Reading an antibody interface on an inhibitor I9 domain

The target is an inhibitor I9 domain-containing protein from the fungus Conidiobolus coronatus.

Target sequence: MESHGLYIITLKEKKDIQLLEDIKSKVLDSVKNLGGNIVENDHNITAAEAEINNVLFVNLPHDDYDKLLDNPHVETVAPLVVV

Starting antibody Fv: VH: QVQLQQSDAELVKPGASVKISCKASGYNFLLYQYHWAKQKPEQGLEWIGYIFPMAGRTKYNEKFKGKATLTADKSSSTAYMQLNSLTSEDSAVYFCKRNTIEHWGQGTTLTVSS VL: DIQMTQSPASLSVSVGETVTITCRASENIGERLAWYQQKQGKSPQLLVYAADFLEDGVPSRFSGSGSGTQYSLKINSLQSEDFGSYYCQHITSNQSTFGGGTRLEIK

Predicted starting complex, target first:
Amino acid sequence: MESHGLYIITLKEKKDIQLLEDIKSKVLDSVKNLGGNIVENDHNITAAEAEINNVLFVNLPHDDYDKLLDNPHVETVAPLVVV
Amino acid sequence: QVQLQQSDAELVKPGASVKISCKASGYNFLLYQYHWAKQKPEQGLEWIGYIFPMAGRTKYNEKFKGKATLTADKSSSTAYMQLNSLTSEDSAVYFCKRNTIEHWGQGTTLTVSS
Amino acid sequence: DIQMTQSPASLSVSVGETVTITCRASENIGERLAWYQQKQGKSPQLLVYAADFLEDGVPSRFSGSGSGTQYSLKINSLQSEDFGSYYCQHITSNQSTFGGGTRLEIK
């Protein structure tokens, strides 16, 4: 079993594109601090999902992924592929 | 419509236990943490702990370890807090709260009286 | 444990005045701070999250600021409906701490 999985992150800010870029940068710092990274291309991510402005797709450790909720800009974090 | 409905006020005797419920509706229960706080009359708020149903993870304020137990029922979208060995110091209003998009339950008043 | 020191404990002020409430954290909390308003007999309501983001539906006379260990809630041109109690809160996956609260009363 892999230690990391693919997760979808939804952000609280949904509409302001310029603000979203700043928020995504802060959230990616949180992801990196948890030992994860951004995932830009994966066969489990549809083209429609990739176009959603207020989401990120990331690799995160299964044991600690919910610590991402400590970032106040994050609304939800969930596994993209249910095991 | 997002709602967190807490169970009714309780009047109990010292030494008893009580289980307060917090039923979620209008959204996916599993996506959020459920935090609990205590507020005595004329006093501030104390954080008790949280449960994250998706991961099955709980965390507690050290002050409340042994006093409070947090559980959740995924099938009924309900978070629970059990308080044990009740004393008059446990008399308070107890709130549940959804995090990270904040929504508070209405509060449950617990009165511990002999 | 992170301690949150909120001041003042109470204020008596008039409608139209400007108020600043402060919270000091015992260590850097990285803007993981929320502000709440609580009316007597009611649940707290979120005003500000992430130190300076205003919750939807909250009047623009409310604003949050701060970083590191120092945070403030400012209320410009107080209205009669703004009287009540205010709390800051720091929260993480391991712990949460409320400030001691500020009771805002009409003069």

The site spans helical residues around Leu19 and from Tyr65 to Asp70, a strand carrying Glu75 and Thr76, and loops bearing Lys12 and Pro72. Numbering runs sequentially along each chain, without an antibody numbering scheme. Every structure and binding effect here is a computed estimate, plausible perhaps, but never measured.

Round 1. What follows from heavy-chain Tyr50→Gln/Phe52→Leu/Met54→Trp in CDR-H2, together with light-chain framework Tyr49→Phe? Result: predicted affinity falls. In the parent sequence, Tyr50 grazes target Asp66, Phe52 rests on target Tyr65 and Asp66, Met54 on target Ala78 and Pro79, and Tyr49 on target Lys12. The variant has no reliable pose. Reshaping several packing surfaces may spoil the fit, but no single substitution can be blamed.

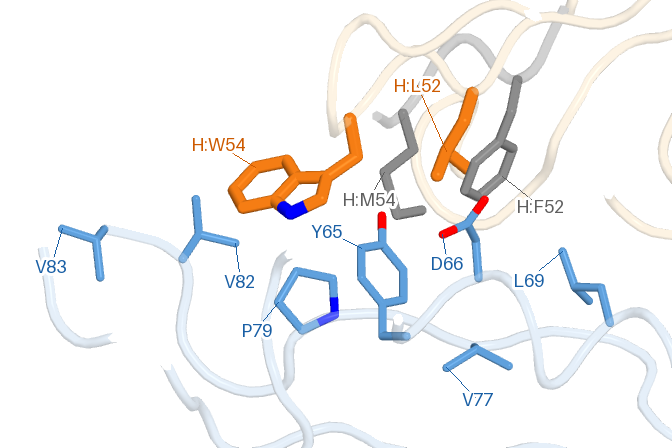
Heavy-chain Phe52→Leu/Met54→Trp near target Tyr65, Asp66 and Pro79, with old side chains gray, new ones orange and target residues blue. Only one of the repeated predictions is pictured each time, with dashes for its possible hydrogen bonds; a bond that most other predictions lack is treated as absent in the text.

Round 2. What does heavy-chain Arg57→Gln do in CDR-H2? Result: predicted affinity falls sharply. Arginine packs against target Asp66, forms a salt bridge with it and hydrogen-bonds to the target Asp63 backbone. With neutral glutamine, the antibody cannot be placed confidently, suggesting that this acidic patch needs a positive partner.

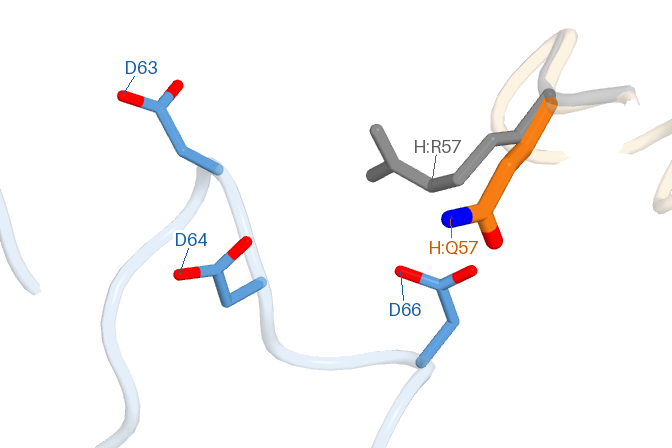
Heavy-chain Arg57→Gln, laid onto the parent pose, beside target Asp63, Asp64 and Asp66.

Round 3. How does heavy-chain Ile101→Val fare in CDR-H3? Result: predicted affinity holds level. Isoleucine lies against target Lys12, whereas the shorter valine meets target Glu75, and light-chain Arg32 settles onto target Pro72. The exchange appears even, and the parent sequence stays.

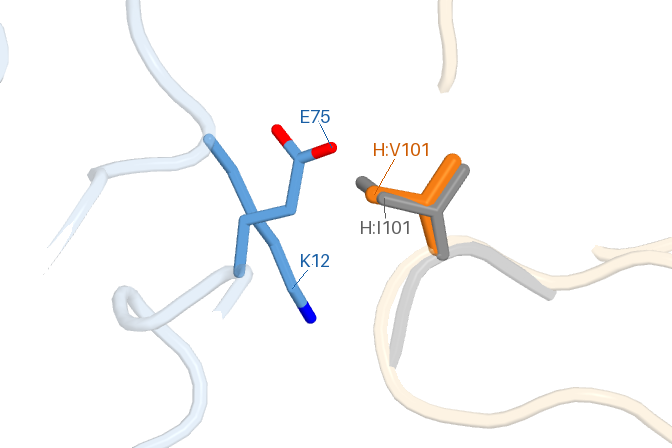
Heavy-chain Ile101→Val with target Lys12 and Glu75.

Round 4. What about heavy-chain Leu31→Phe/Phe52→Asp/Arg57→Lys with light-chain Ser93→Asn? Result: the combination is expected to reduce affinity greatly. No dependable pose remains to preserve Leu31's packing on target Thr76, the contacts of Phe52 and Arg57 with target Asp66, or Ser93's hydrogen bonds to target Asp70. Aspartate at 52 could repel target Asp66, although that effect is not isolated.

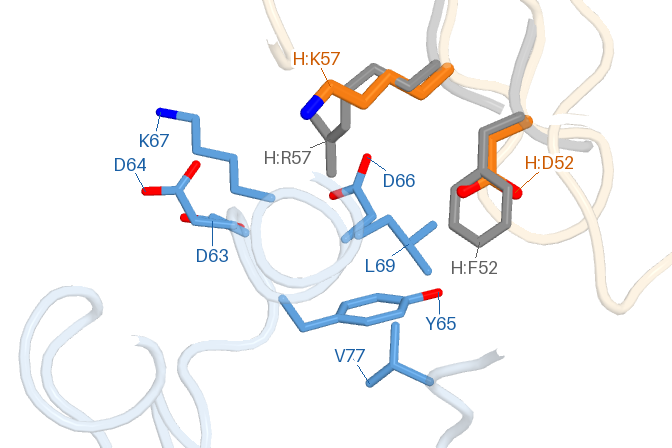
Heavy-chain Phe52→Asp/Arg57→Lys, laid onto the parent pose, near target Asp64, Tyr65 and Asp66.

Round 5. Where do heavy-chain Phe52→Pro/Thr100→Gly/Ile101→Leu and light-chain Thr92→Arg lead? Result: predicted affinity drops steeply, and the binding mode becomes uncertain. Phe52 and Ile101 supply packing in the parent, while Thr100 and Thr92 only brush target Leu69 and Asp70, respectively. Proline restricts a backbone and glycine loosens it, so altered loop shapes are one possible cause.

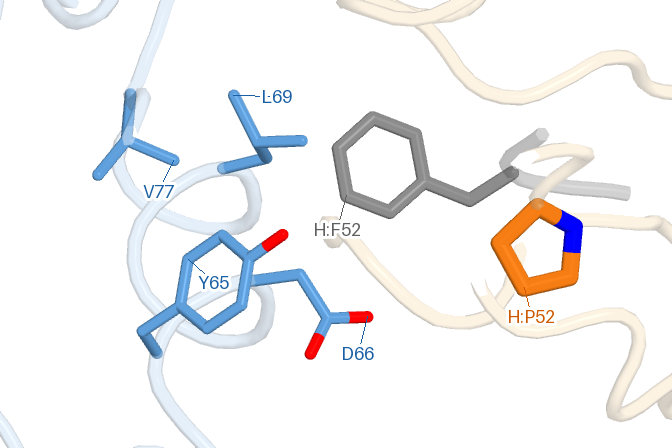
Heavy-chain Phe52→Pro, laid onto the parent pose, near target Tyr65, Asp66 and Leu69.

Round 6. What happens with light-chain Glu31→Val in CDR-L1? Result: there is a large fall in predicted affinity, with no trustworthy pose. Glutamate scarcely reaches target Pro72, so direct contacts do not explain this. Perhaps a branched, nonpolar residue disturbs the loop.

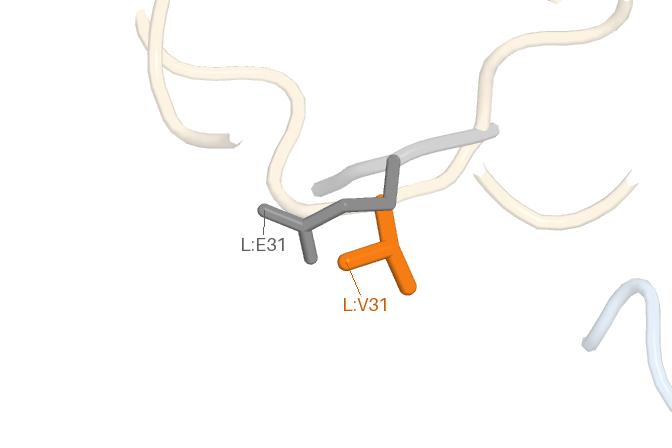
Light-chain Glu31→Val, with no target residue close enough to draw.

Round 7. How does heavy-chain Tyr50→Asn compare on its own? Result: predicted affinity is essentially unchanged. Tyrosine skims target Asp66, and asparagine makes no lasting contact. Elsewhere in the heavy chain, Ala55 gains packing on target Tyr65 and Arg57 a hydrogen bond to the target His62 backbone, while Tyr32 stops packing on target Glu75. The ring at 50 seems dispensable, but the substitution is not kept.

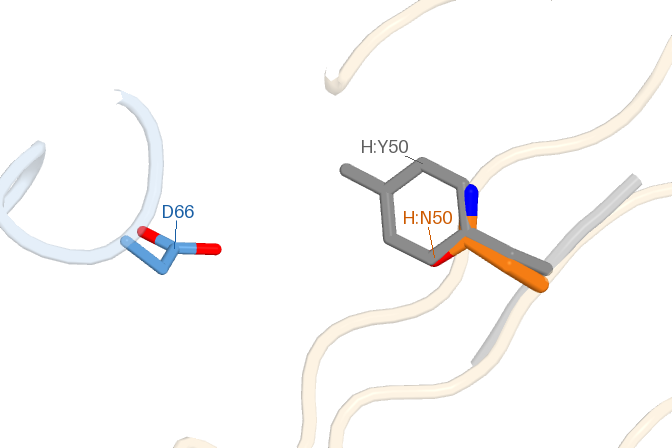
Heavy-chain Tyr50→Asn beside target Asp66.

Round 8. What is the effect of light-chain Ser93→Lys in CDR-L3? Result: affinity is expected to stay about the same. Serine touches target Lys67 and hydrogen-bonds to target Asp70 through both side chain and backbone. Lysine retains only the backbone bond, which may be the one that matters. The parent keeps serine.

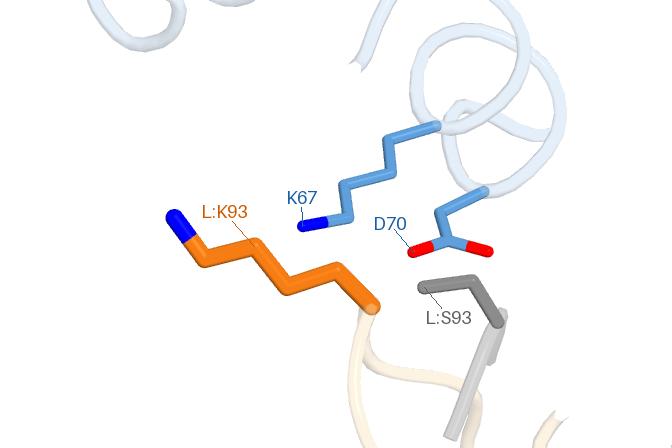
Light-chain Ser93→Lys with target Lys67 and Asp70.

Round 9. What comes of heavy-chain Ala55→Tyr with light-chain Arg32→Ile/Tyr49→Arg/Ala50→Glu? Result: predicted affinity falls a long way, and no convincing pose emerges. Ala55 and Arg32 start with only glancing contacts, but Tyr49 packs on target Lys12 and Ala50 on target Pro72. Arginine beside a lysine, or glutamate in a small nonpolar space, could each be costly; this round cannot separate the four substitutions.

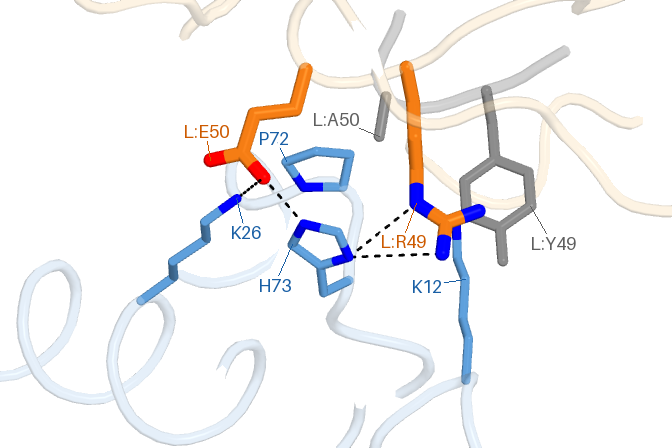
Light-chain Tyr49→Arg/Ala50→Glu near target Lys12, Lys26, Pro72 and His73.

Round 10. And light-chain Arg32→Lys alone, in CDR-L1? Result: predicted affinity rises. Arginine only grazes target Asp70 and Pro72, whereas lysine packs against Asp70. Heavy-chain Ala55 also gains contact with target Tyr65, while light-chain Ser93 leaves target Lys67. The slimmer side chain may fit better while keeping a positive charge near the acid. This variant becomes the parent sequence.

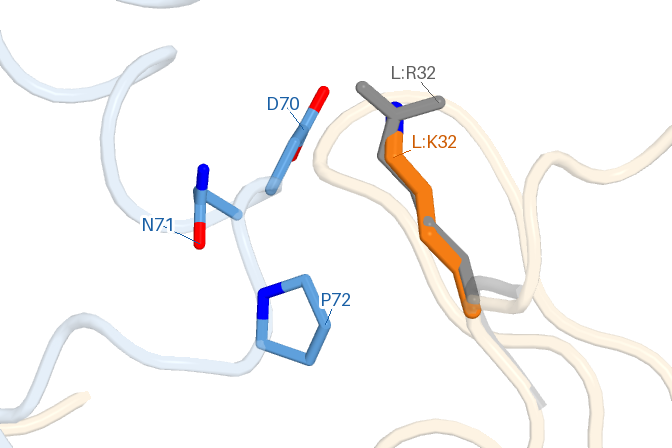
Light-chain Arg32→Lys with target Asp70, Asn71 and Pro72.

Round 11. What does heavy-chain Phe52→Gln do by itself? Result: it is expected to reduce affinity. The ring covers target Tyr65, Asp66 and Leu69, while glutamine hardly reaches Tyr65. Light-chain Tyr49 gains a hydrogen bond to target Lys14, but heavy-chain Glu102 approaches the like-charged target Glu75. Lost nonpolar packing is the likeliest cause, consistent with the earlier combinations that replace Phe52.

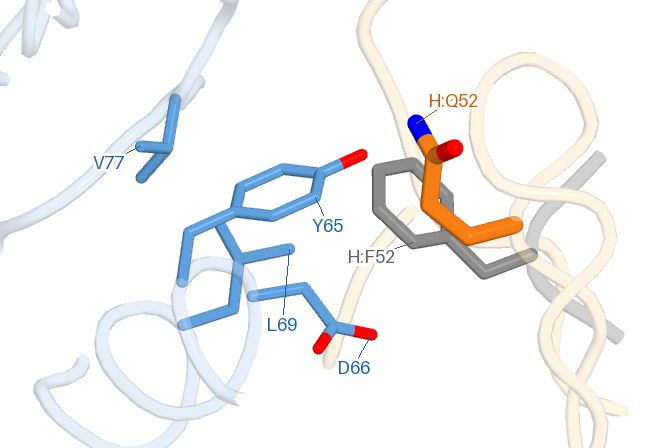
Heavy-chain Phe52→Gln near target Tyr65, Asp66 and Leu69.

Round 12. How does light-chain Ser93→Arg turn out? Result: predicted affinity falls heavily. Arginine trades serine's hydrogen bonds to target Asp70 for salt bridges with target Asp66 and Asp70 and packing on Asp66 and Leu69; heavy-chain Ala55 loses target Tyr65. Such attractive contacts do not account for the fall. Since lysine is tolerated in the earlier parent and keeps the backbone bond, losing that bond may matter more than adding charge.

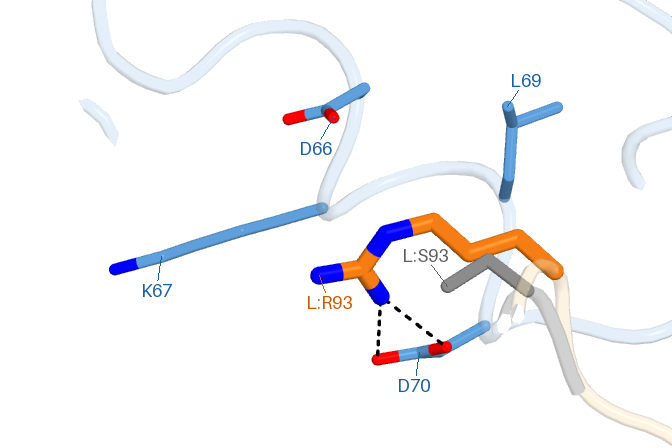
Light-chain Ser93→Arg, with the old binder laid onto the new pose, near target Asp66, Leu69 and Asp70.

Round 13. What follows from heavy-chain Thr100→Asn in CDR-H3? Result: this substitution is expected to enhance affinity. In the current parent, threonine packs on target Leu69 and hydrogen-bonds to target Lys12 and the backbone of target Val74 and Glu75. Asparagine holds no consistent contact, and heavy-chain Ala55 slips off target Tyr65. The contacts leave the gain unexplained. Asn100 joins the parent sequence.

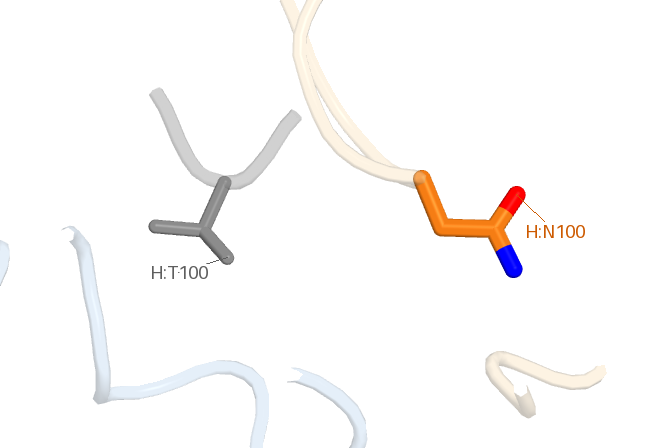
Heavy-chain Thr100→Asn, with the old binder laid onto the new pose and no target residue close enough to draw.

Round 14. What about heavy-chain Gln33→Arg/Ala55→Leu with light-chain Glu31→Asp/Phe53→Tyr? Result: predicted affinity rises. Arg33, in CDR-H1, keeps glutamine's packing on target Leu69 and its bond to the target Asp66 backbone, exchanging a further Asp66 hydrogen bond for a salt bridge with target Asp70. Leu55 covers target Tyr65 and Asp66, where alanine barely reaches Tyr65. Tyr53, in CDR-L2, preserves packing on target Leu19, Ile23 and His73 and adds a hydrogen bond to target Asp22. Asp31 makes no stable contact.

Elsewhere, light-chain Leu54 and Asp56 engage target Lys14, and heavy-chain Phe52 gains packing on target Leu69. Heavy-chain Tyr50 loses a hydrogen bond to target Asp66, and Met54 leaves target Ala78 and Pro79. The credit is shared, and all four substitutions are carried forward.

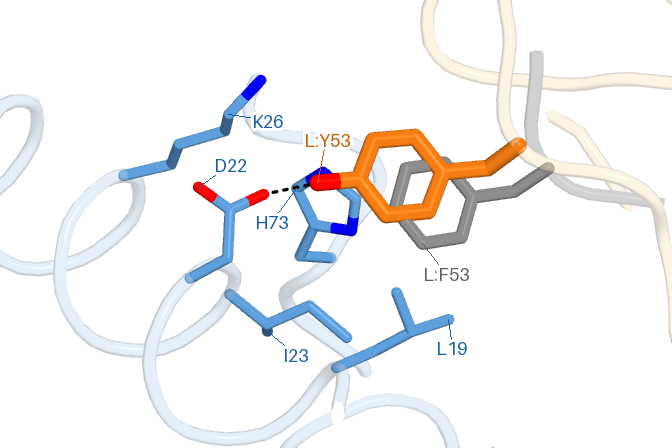
Light-chain Phe53→Tyr with target Leu19, Asp22, Ile23 and His73.

Round 15. How does heavy-chain Arg57→Lys fare alone? Result: predicted affinity hardly moves. Both side chains pack on target Asp66 and form salt bridges with target Asp64 and Asp66. Heavy-chain Arg33 gains a bridge to Asp66, while Phe52 loses target Tyr65. Set beside glutamine in round 2, this suggests that charge is what counts here. The parent keeps arginine.

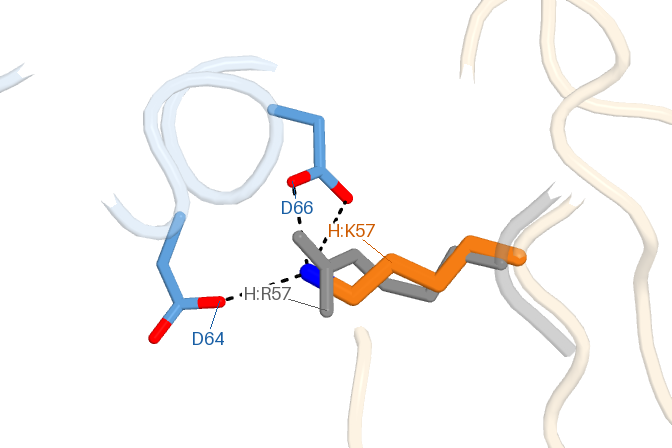
Heavy-chain Arg57→Lys with target Asp64 and Asp66.

The best design is the round 14 antibody, carrying heavy-chain Gln33→Arg/Ala55→Leu/Thr100→Asn and light-chain Glu31→Asp/Arg32→Lys/Phe53→Tyr. Its predicted affinity is far above that of the starting Fv, and its interface is modelled with confidence.

Final sequence: VH: QVQLQQSDAELVKPGASVKISCKASGYNFLLYRYHWAKQKPEQGLEWIGYIFPMLGRTKYNEKFKGKATLTADKSSSTAYMQLNSLTSEDSAVYFCKRNNIEHWGQGTTLTVSS VL: DIQMTQSPASLSVSVGETVTITCRASENIGDKLAWYQQKQGKSPQLLVYAADYLEDGVPSRFSGSGSGTQYSLKINSLQSEDFGSYYCQHITSNQSTFGGGTRLEIK

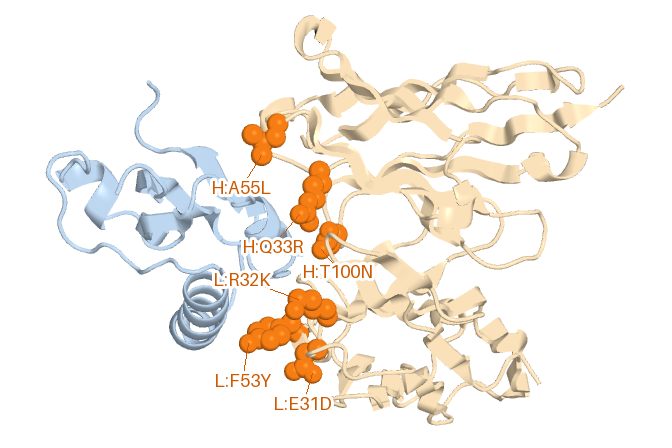
The final complex, with the target pale blue, the binder pale orange and side chains that differ from the start as orange spheres.

What, then, does this target want? The predictions favor positive side chains facing its acids: arginine or lysine at heavy-chain 57 for target Asp64 and Asp66, and lysine at light-chain 32 near target Asp70. They favor an aromatic ring at heavy-chain 52 over target Tyr65 and Leu69, and asparagine at heavy-chain 100, which in the final model bonds to the target Leu69 backbone. Heavy-chain Arg33 and Leu55 and light-chain Asp31 and Tyr53 are supported as a group.

The modelled interface also rests on heavy-chain Leu31, Tyr32, Arg98 and Asn99 along the target strand at Glu75 and Thr76. Target Lys12 and Lys14 meet acidic partners, heavy-chain Glu102 and light-chain Glu55 and Asp56, with packing on Lys12 from heavy-chain Ile101 and light-chain Tyr49. Light-chain 93 appears to need a residue that preserves its backbone bond to target Asp70.

The predictions argue against glutamine at heavy-chain 52 or 57, valine at light-chain 31 and arginine at light-chain 93, and against assuming that extra salt bridges always make a better design.